# Shaping a nanobody against a C2H2-type domain protein

The target was a C2H2-type domain-containing protein from an Acidobacteriota bacterium, possibly a single domain of it. Its binding site spanned helical surfaces and their neighbouring loops.

Target sequence: MPNYRCPMCRKICAEHLDLARHYLGQTDKKHKEWLKTQGLSYAALIKAQVTEFGNKGYEALAEVLKKEATVIDEI

Starting nanobody: DVQLQASGGGSVQAGGSLRLSCVASQNINYPHEMGWYRQVPGSQRERVALIMGDYIYYAGSVEGRFTISRDNAKNSIYLQMNNLKPEDSAVYYCRADLDRSYWGQGTQVTVSS

Predicted starting complex, target first:
Amino acid sequence: MPNYRCPMCRKICAEHLDLARHYLGQTDKKHKEWLKTQGLSYAALIKAQVTEFGNKGYEALAEVLKKEATVIDEI
Amino acid sequence: DVQLQASGGGSVQAGGSLRLSCVASQNINYPHEMGWYRQVPGSQRERVALIMGDYIYYAGSVEGRFTISRDNAKNSIYLQMNNLKPEDSAVYYCRADLDRSYWGQGTQVTVSS
Repeated sequence: MPNYRCPMCRKICAEHLDLARHYLGQTDKKHKEWLKTQGLSYAALIKAQVTEFGNKGYEALAEVLKKEATVIDEI
Repeated sequence: DVQLQASGGGSVQAGGSLRLSCVASQNINYPHEMGWYRQVPGSQRERVALIMGDYIYYAGSVEGRFTISRDNAKNSIYLQMNNLKPEDSAVYYCRADLDRSYWGQGTQVTVSS
């Protein structure tokens, strides 16, 4: 099974959902700005994650990360 | 790995108060989702209270009675539980989401009528 690296830092996770957990814990300008380029809002994702049933915030970001995160270890 | 240690449970009469604490073994950045869940035997764990950045969620059954808080300097979250009811009796677990979900051991809360 491949691992995935955050597009904005060196963090590597085994699943896109875990990478989304990591990503939403980052507060620096670089992570926030990249999220905007993907058509997402940091505040909206966090609000969805906390206030809606399930993992709506993480899941929305994970779908983007499936396309954008670097695949590691599986050649 | 992150270790979470929950404490502060106990027995109390209905109407009483307890304060739960959960201490992490390493720094927990304030924007990460953290929270409290509870479980009675034979049932699934249920969300009680969550905090993520500036956003807070409470289950409807505890809203107005329970307060979650975070102290980043102590790597801790707390659950102040007021006006306790027998229905609040459960094992309470803390959780932190970092690069995955981490769970504490449970702390028992027992509310007698």

Residues were numbered sequentially along each chain, not by an antibody scheme. All structures and binding effects here were inferred by computation, not observed in experiments. Each variant was made from and compared with the template, the best design up to that point.

## CDR3, CDR2 and the target helices

S101G removed a CDR3 side chain that only grazed target Arg21. The result was a predicted loss, and the variant could not be placed reliably on the target. So faint a contact explained little, although glycine may have loosened the loop.

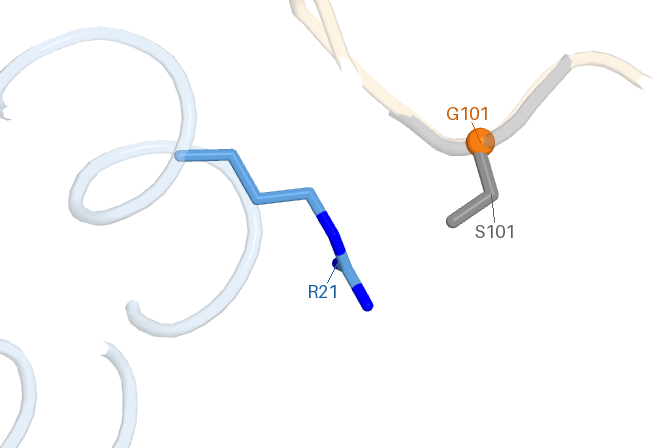
S101G laid onto the template's pose near target Arg21, with the old side chain gray, the new residue orange and the target blue. Dashes in these pictures mark polar contacts in a single prediction; a bond that most other predictions lack is treated as absent in the text.

M52L altered a CDR2 methionine nestled among target Leu24, Ile46, Gln49 and Val50. This variant was predicted to bind more weakly, and its position was uncertain. Leucine is also hydrophobic, so its shorter, branched shape was the likely problem.

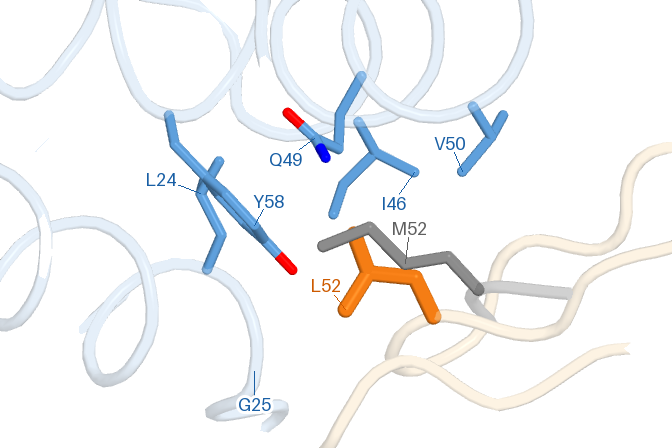
M52L among target Leu24, Ile46, Gln49 and Val50.

D97V replaced a CDR3 aspartate that formed a salt bridge with target Arg21 and a hydrogen bond to target Tyr58. It brought a predicted gain and became the template. Valine lay against both residues without those polar bonds, while binder Tyr57 eased off target Val50. Partly burying the aspartate may have cost more than its bonds repaid, especially with binder Glu33 also at Tyr58.

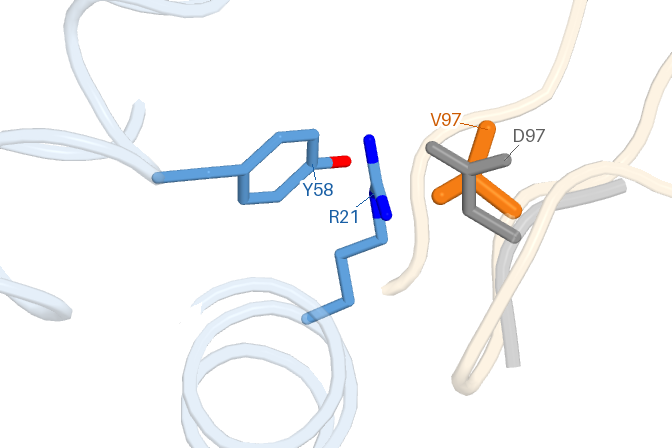
D97V beside target Arg21 and Tyr58.

V97F enlarged that valine where it met target Arg21 and Tyr58. A large predicted loss followed, with no dependable model of the complex. The space probably could not hold an aromatic ring.

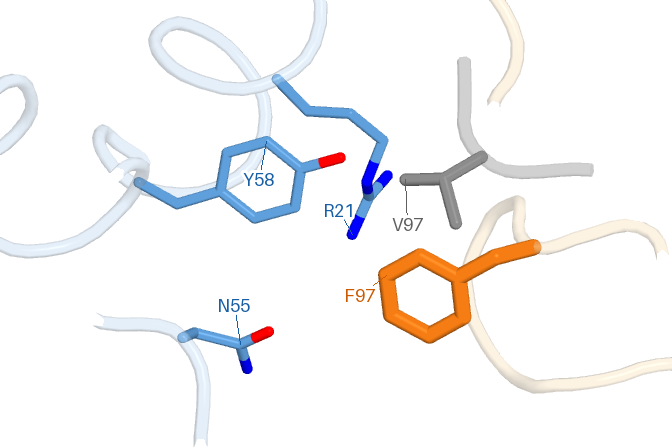
V97F with target Arg21, Asn55 and Tyr58.

Y55H exchanged the CDR2 tyrosine lying across target Ile46, Lys47 and Val50. Binding was predicted to weaken. Histidine touched the same residues, and binder Glu33 gained packing against target Tyr58, so the contacts alone did not explain the loss. A smaller, more polar ring may have covered the helix less well.

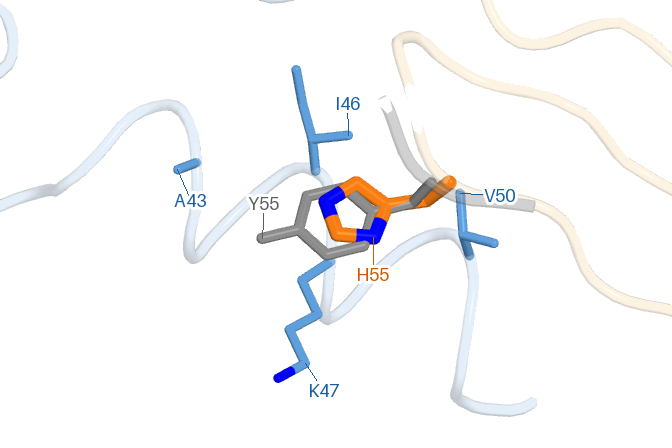
Y55H at target Ala43, Ile46, Lys47 and Val50.

## Around target Gly25 and Ile46

H32F changed a CDR1 histidine resting on target Gly25. The variant was predicted to bind much more weakly and had no reliable placement. Glycine leaves the target backbone exposed, which may have suited a larger, nonpolar ring poorly.

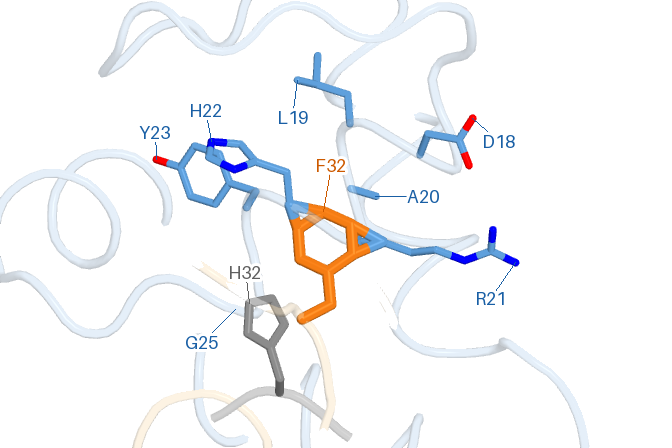
H32F near target Arg21, His22 and Gly25.

P31R replaced the adjacent proline, which sat against target Gly25 and Thr27. Predicted binding was essentially unchanged, and the template stayed. Arginine instead hydrogen-bonded to the backbone of target Gln26 and reached Tyr42 and Ile46, apparently an even trade.

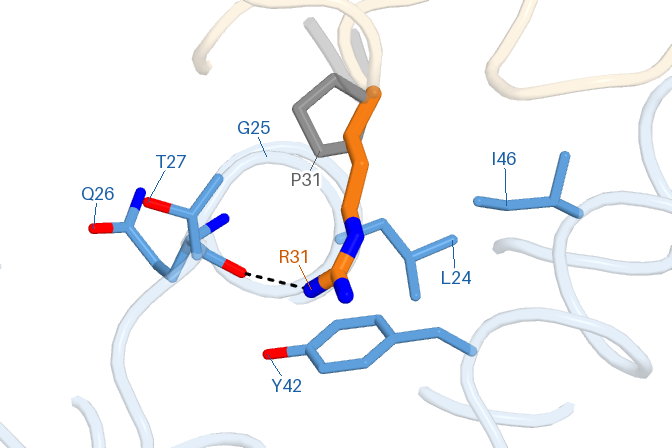
P31R with target Gly25, Gln26, Thr27, Tyr42 and Ile46.

Y55L put an aliphatic side chain in place of the ring covering target Ile46, Lys47 and Val50. The predicted loss was large, and the binding mode was unresolved. Since histidine had cost less, a flat ring seemed to matter more than hydrophobicity alone.

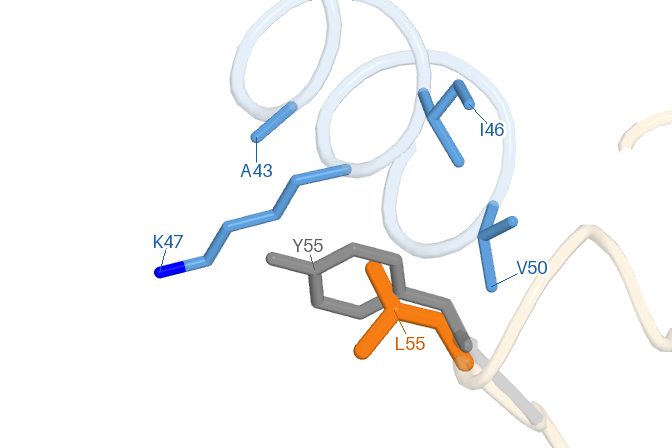
Y55L beside target Ala43, Ile46, Lys47 and Val50.

H32L substituted leucine for the histidine on target Gly25. Much weaker binding was predicted, again without a trustworthy complex. Taken with phenylalanine, this suggested that histidine's polarity or particular shape supported the interface or CDR1 itself.

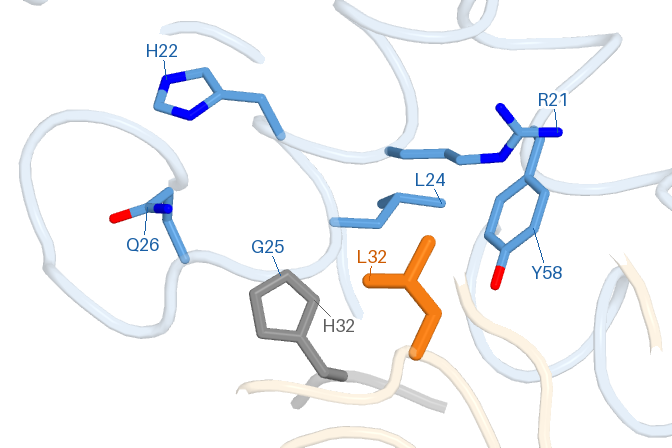
H32L near target Arg21, His22, Gly25 and Gln26.

## The margins of CDR3 and CDR2

L98W enlarged a CDR3 side chain that only brushed target Arg21 and His22, although its backbone hydrogen-bonded to that of His22. It gave a large predicted loss and no settled placement. Tryptophan's bulk may have distorted the loop.

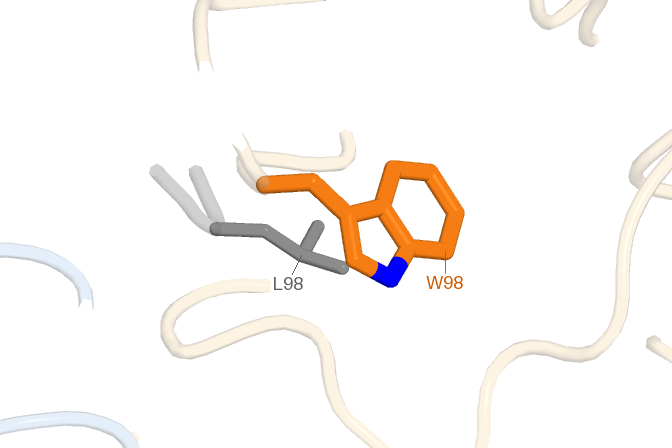
L98W, with no target residue close enough to be drawn.

L50F altered a CDR2 leucine that had no consistent target contact. This variant was predicted to bind far more weakly and could not be positioned with confidence. Direct contacts offered no explanation; the ring may have disturbed the nanobody's own packing.

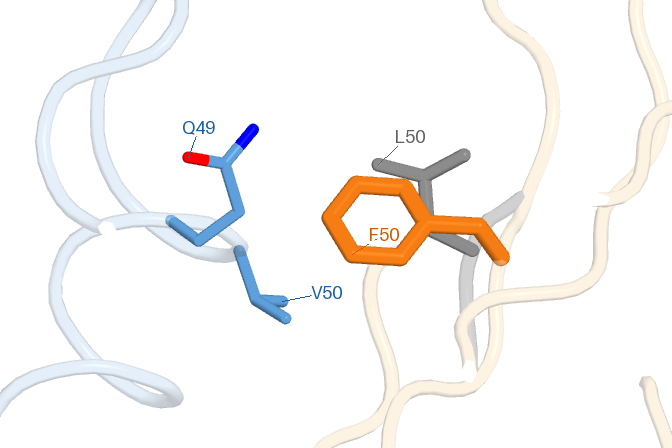
L50F laid onto the template's pose near target Gln49 and Val50.

Y55L+Y57F+L98I changed the tyrosine on target Ile46, Lys47 and Val50, another skimming Val50, and the leucine brushing Arg21 and His22. The outcome was a large predicted loss, with uncertain geometry. Y55L had been similarly costly alone, so its companions could not be judged.

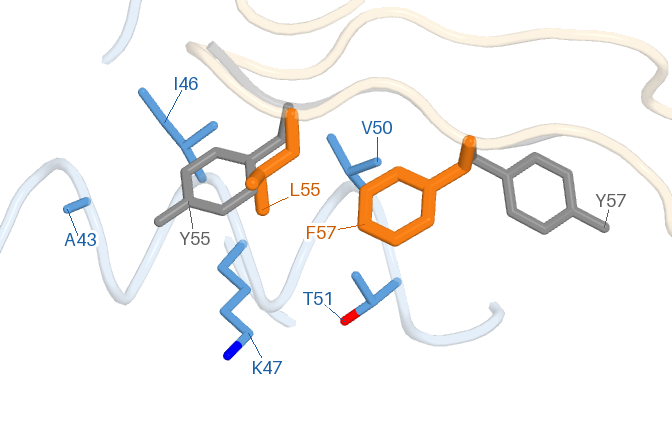
Y55L+Y57F laid onto the template's pose by target Ile46, Lys47 and Val50.

## Target Thr27, Tyr42 and the adjoining helix

P31K+I56T+R100G replaced the proline on target Gly25 and Thr27, a CDR2 isoleucine grazing Val50, and a CDR3 arginine grazing Arg21. Predicted binding held level, and none was carried forward. Lysine met target Gly25 and Tyr42 and hydrogen-bonded to the Gln26 backbone, while binder Thr56 and Gly100 stayed marginal. Binder His32 left Gly25 and binder Arg95 neared the like-charged Arg21, perhaps offsetting any benefit.

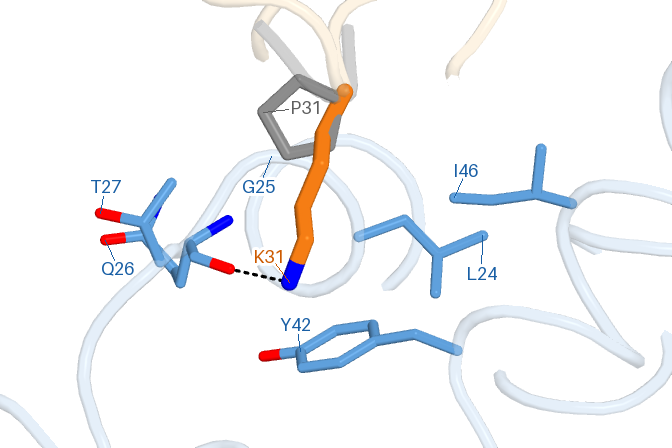
P31K with target Gly25, Gln26, Thr27 and Tyr42.

P31L placed leucine where proline met target Gly25 and Thr27. The variant was predicted to bind more tightly and became the template, retaining Val97. Leucine kept both contacts and added target Tyr42, while binder Asn29 settled against Thr27. Arginine and lysine had also reached Tyr42 but gave up Thr27, so spanning both with a nonpolar side chain was the likely advantage.

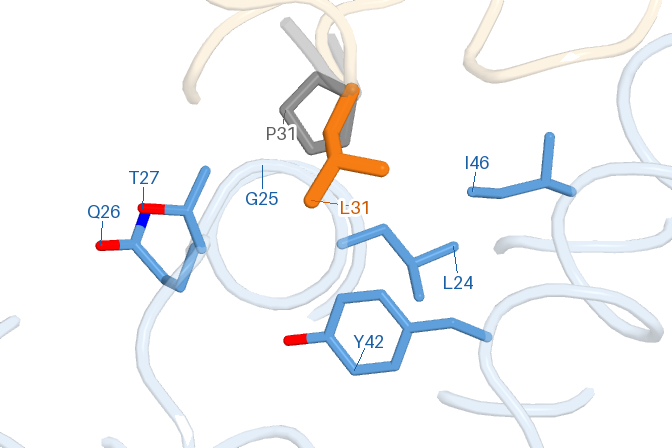
P31L among target Gly25, Thr27 and Tyr42.

Y55R introduced a positive charge where tyrosine covered target Ile46, Lys47 and Val50. A large predicted loss resulted, with no credible placement. Arginine probably matched this mostly nonpolar patch poorly and may have repelled Lys47.

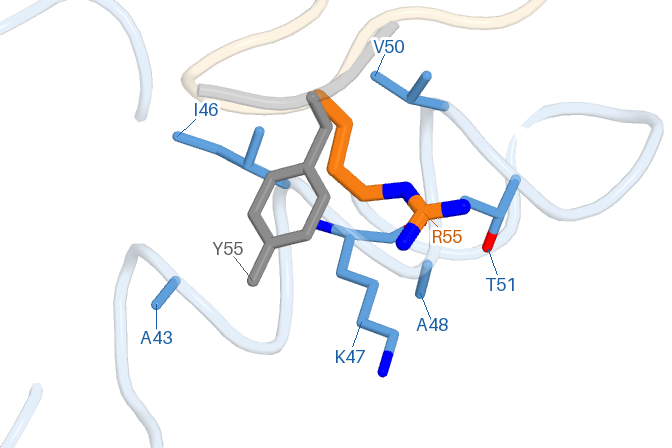
Y55R laid onto the template's pose at target Ala43, Ile46, Lys47 and Val50.

## CDR1 and CDR3 across the site

E33L+V97D+D99S changed a CDR1 glutamate hydrogen-bonded to target Tyr58, the valine against Arg21 and Tyr58, and a CDR3 aspartate salt-bridged to target Lys11. Together they produced a predicted gain and became the template.

Binder Asp97 recovered its salt bridge and hydrogen bond, whereas Leu33 and Ser99 touched the target only lightly. Framework Arg47 bonded to the backbone of target Glu52, binder Tyr55 reached target Ala43, and binder Leu98 lost its backbone bond to target His22. Removing the other two acidic side chains may have made aspartate easier to accommodate than before, but no substitution could be credited alone.

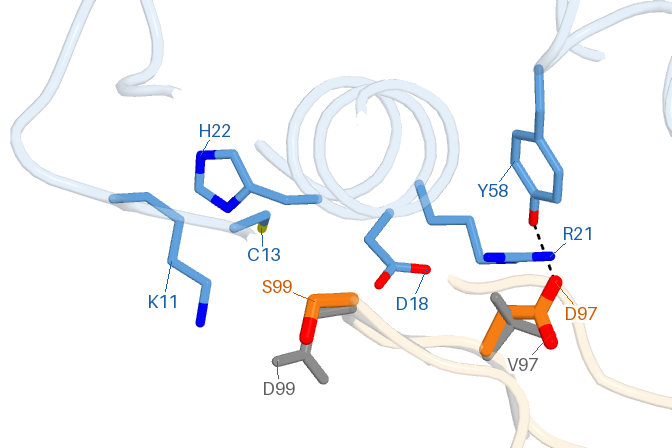
V97D+D99S with target Lys11, Arg21, His22 and Tyr58.

L31T+R95S+S99R replaced the leucine on target Gly25, Thr27 and Tyr42, the CDR3 arginine near Arg21, and the serine loosely touching Lys11 and its surroundings. The combination was predicted to bind much more weakly. Threonine kept Gly25 and Thr27 and bonded to the Gly25 backbone, but missed Tyr42. Binder Ser95 made no lasting contact, Arg99 reached target Cys13 and the Ile12 backbone, and binder Tyr55 lost target Ala43. Losing Tyr42 plausibly contributed, though the effects were inseparable.

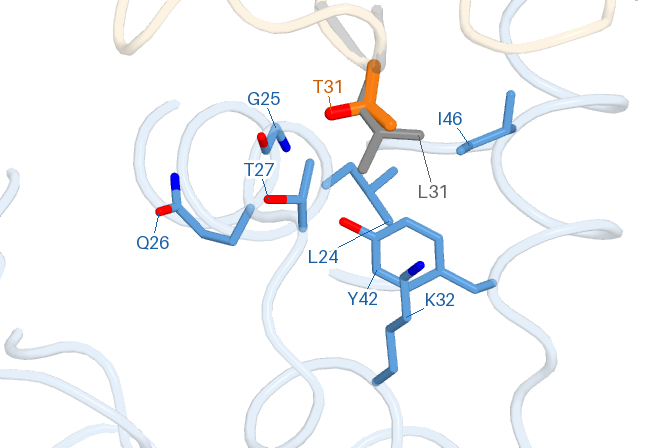
L31T near target Gly25, Thr27 and Tyr42.

L31P restored proline in place of the leucine spanning target Gly25, Thr27 and Tyr42. The predicted loss was large. Proline kept only Gly25 and Thr27, and binder Asn29 lost its hydrogen bond to the Gly25 backbone, although binder His32 regained contact there. This supported the inference that leucine's reach mattered.

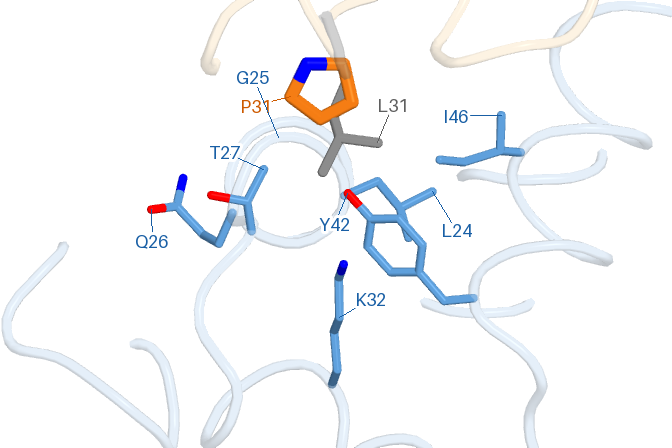
L31P beside target Gly25, Thr27 and Tyr42.

## The interface as a whole

The best design was the template produced by E33L+V97D+D99S. It differed from the start by P31L+E33L+D99S and was predicted to bind far more tightly, with a confidently modelled interface.

Final nanobody: DVQLQASGGGSVQAGGSLRLSCVASQNINYLHLMGWYRQVPGSQRERVALIMGDYIYYAGSVEGRFTISRDNAKNSIYLQMNNLKPEDSAVYYCRADLSRSYWGQGTQVTVSS

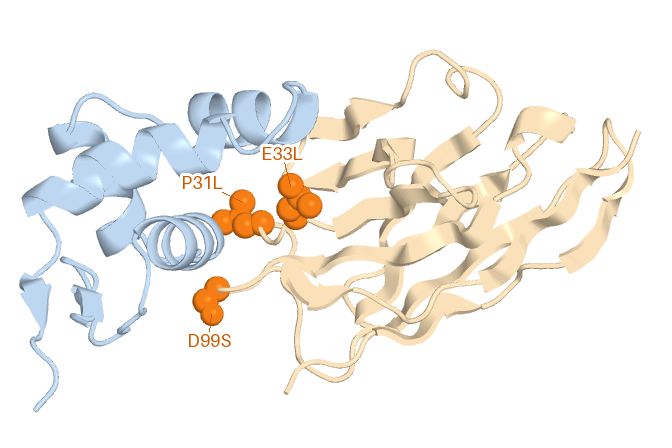
The final complex, with the target pale blue, the binder pale orange and side chains that differ from the start as orange spheres.

The predictions favored closely fitted hydrophobic contacts: binder Leu31 spanning target Gly25, Thr27 and Tyr42, the flexible binder Met52 among target Leu24, Ile46 and Val50, and the ring of binder Tyr55 along the target helix from Ala43 to Val50. Binder Tyr57 added contact with Val50, while binder Asn29 and Arg47 hydrogen-bonded to the target backbone. Facing target Arg21 and Tyr58, binder position 97 suited a small side chain: valine alongside Glu33 and Asp99, or aspartate in the design that replaced them.

The predictions disfavored added bulk at binder positions 50, 97 and 98, nonpolar replacements for His32, leucine at 52, glycine at 101, and every tested replacement for Tyr55. Overall, they favored side chains that matched the shape of this surface, and extra polar bonds alone did not ensure a predicted gain.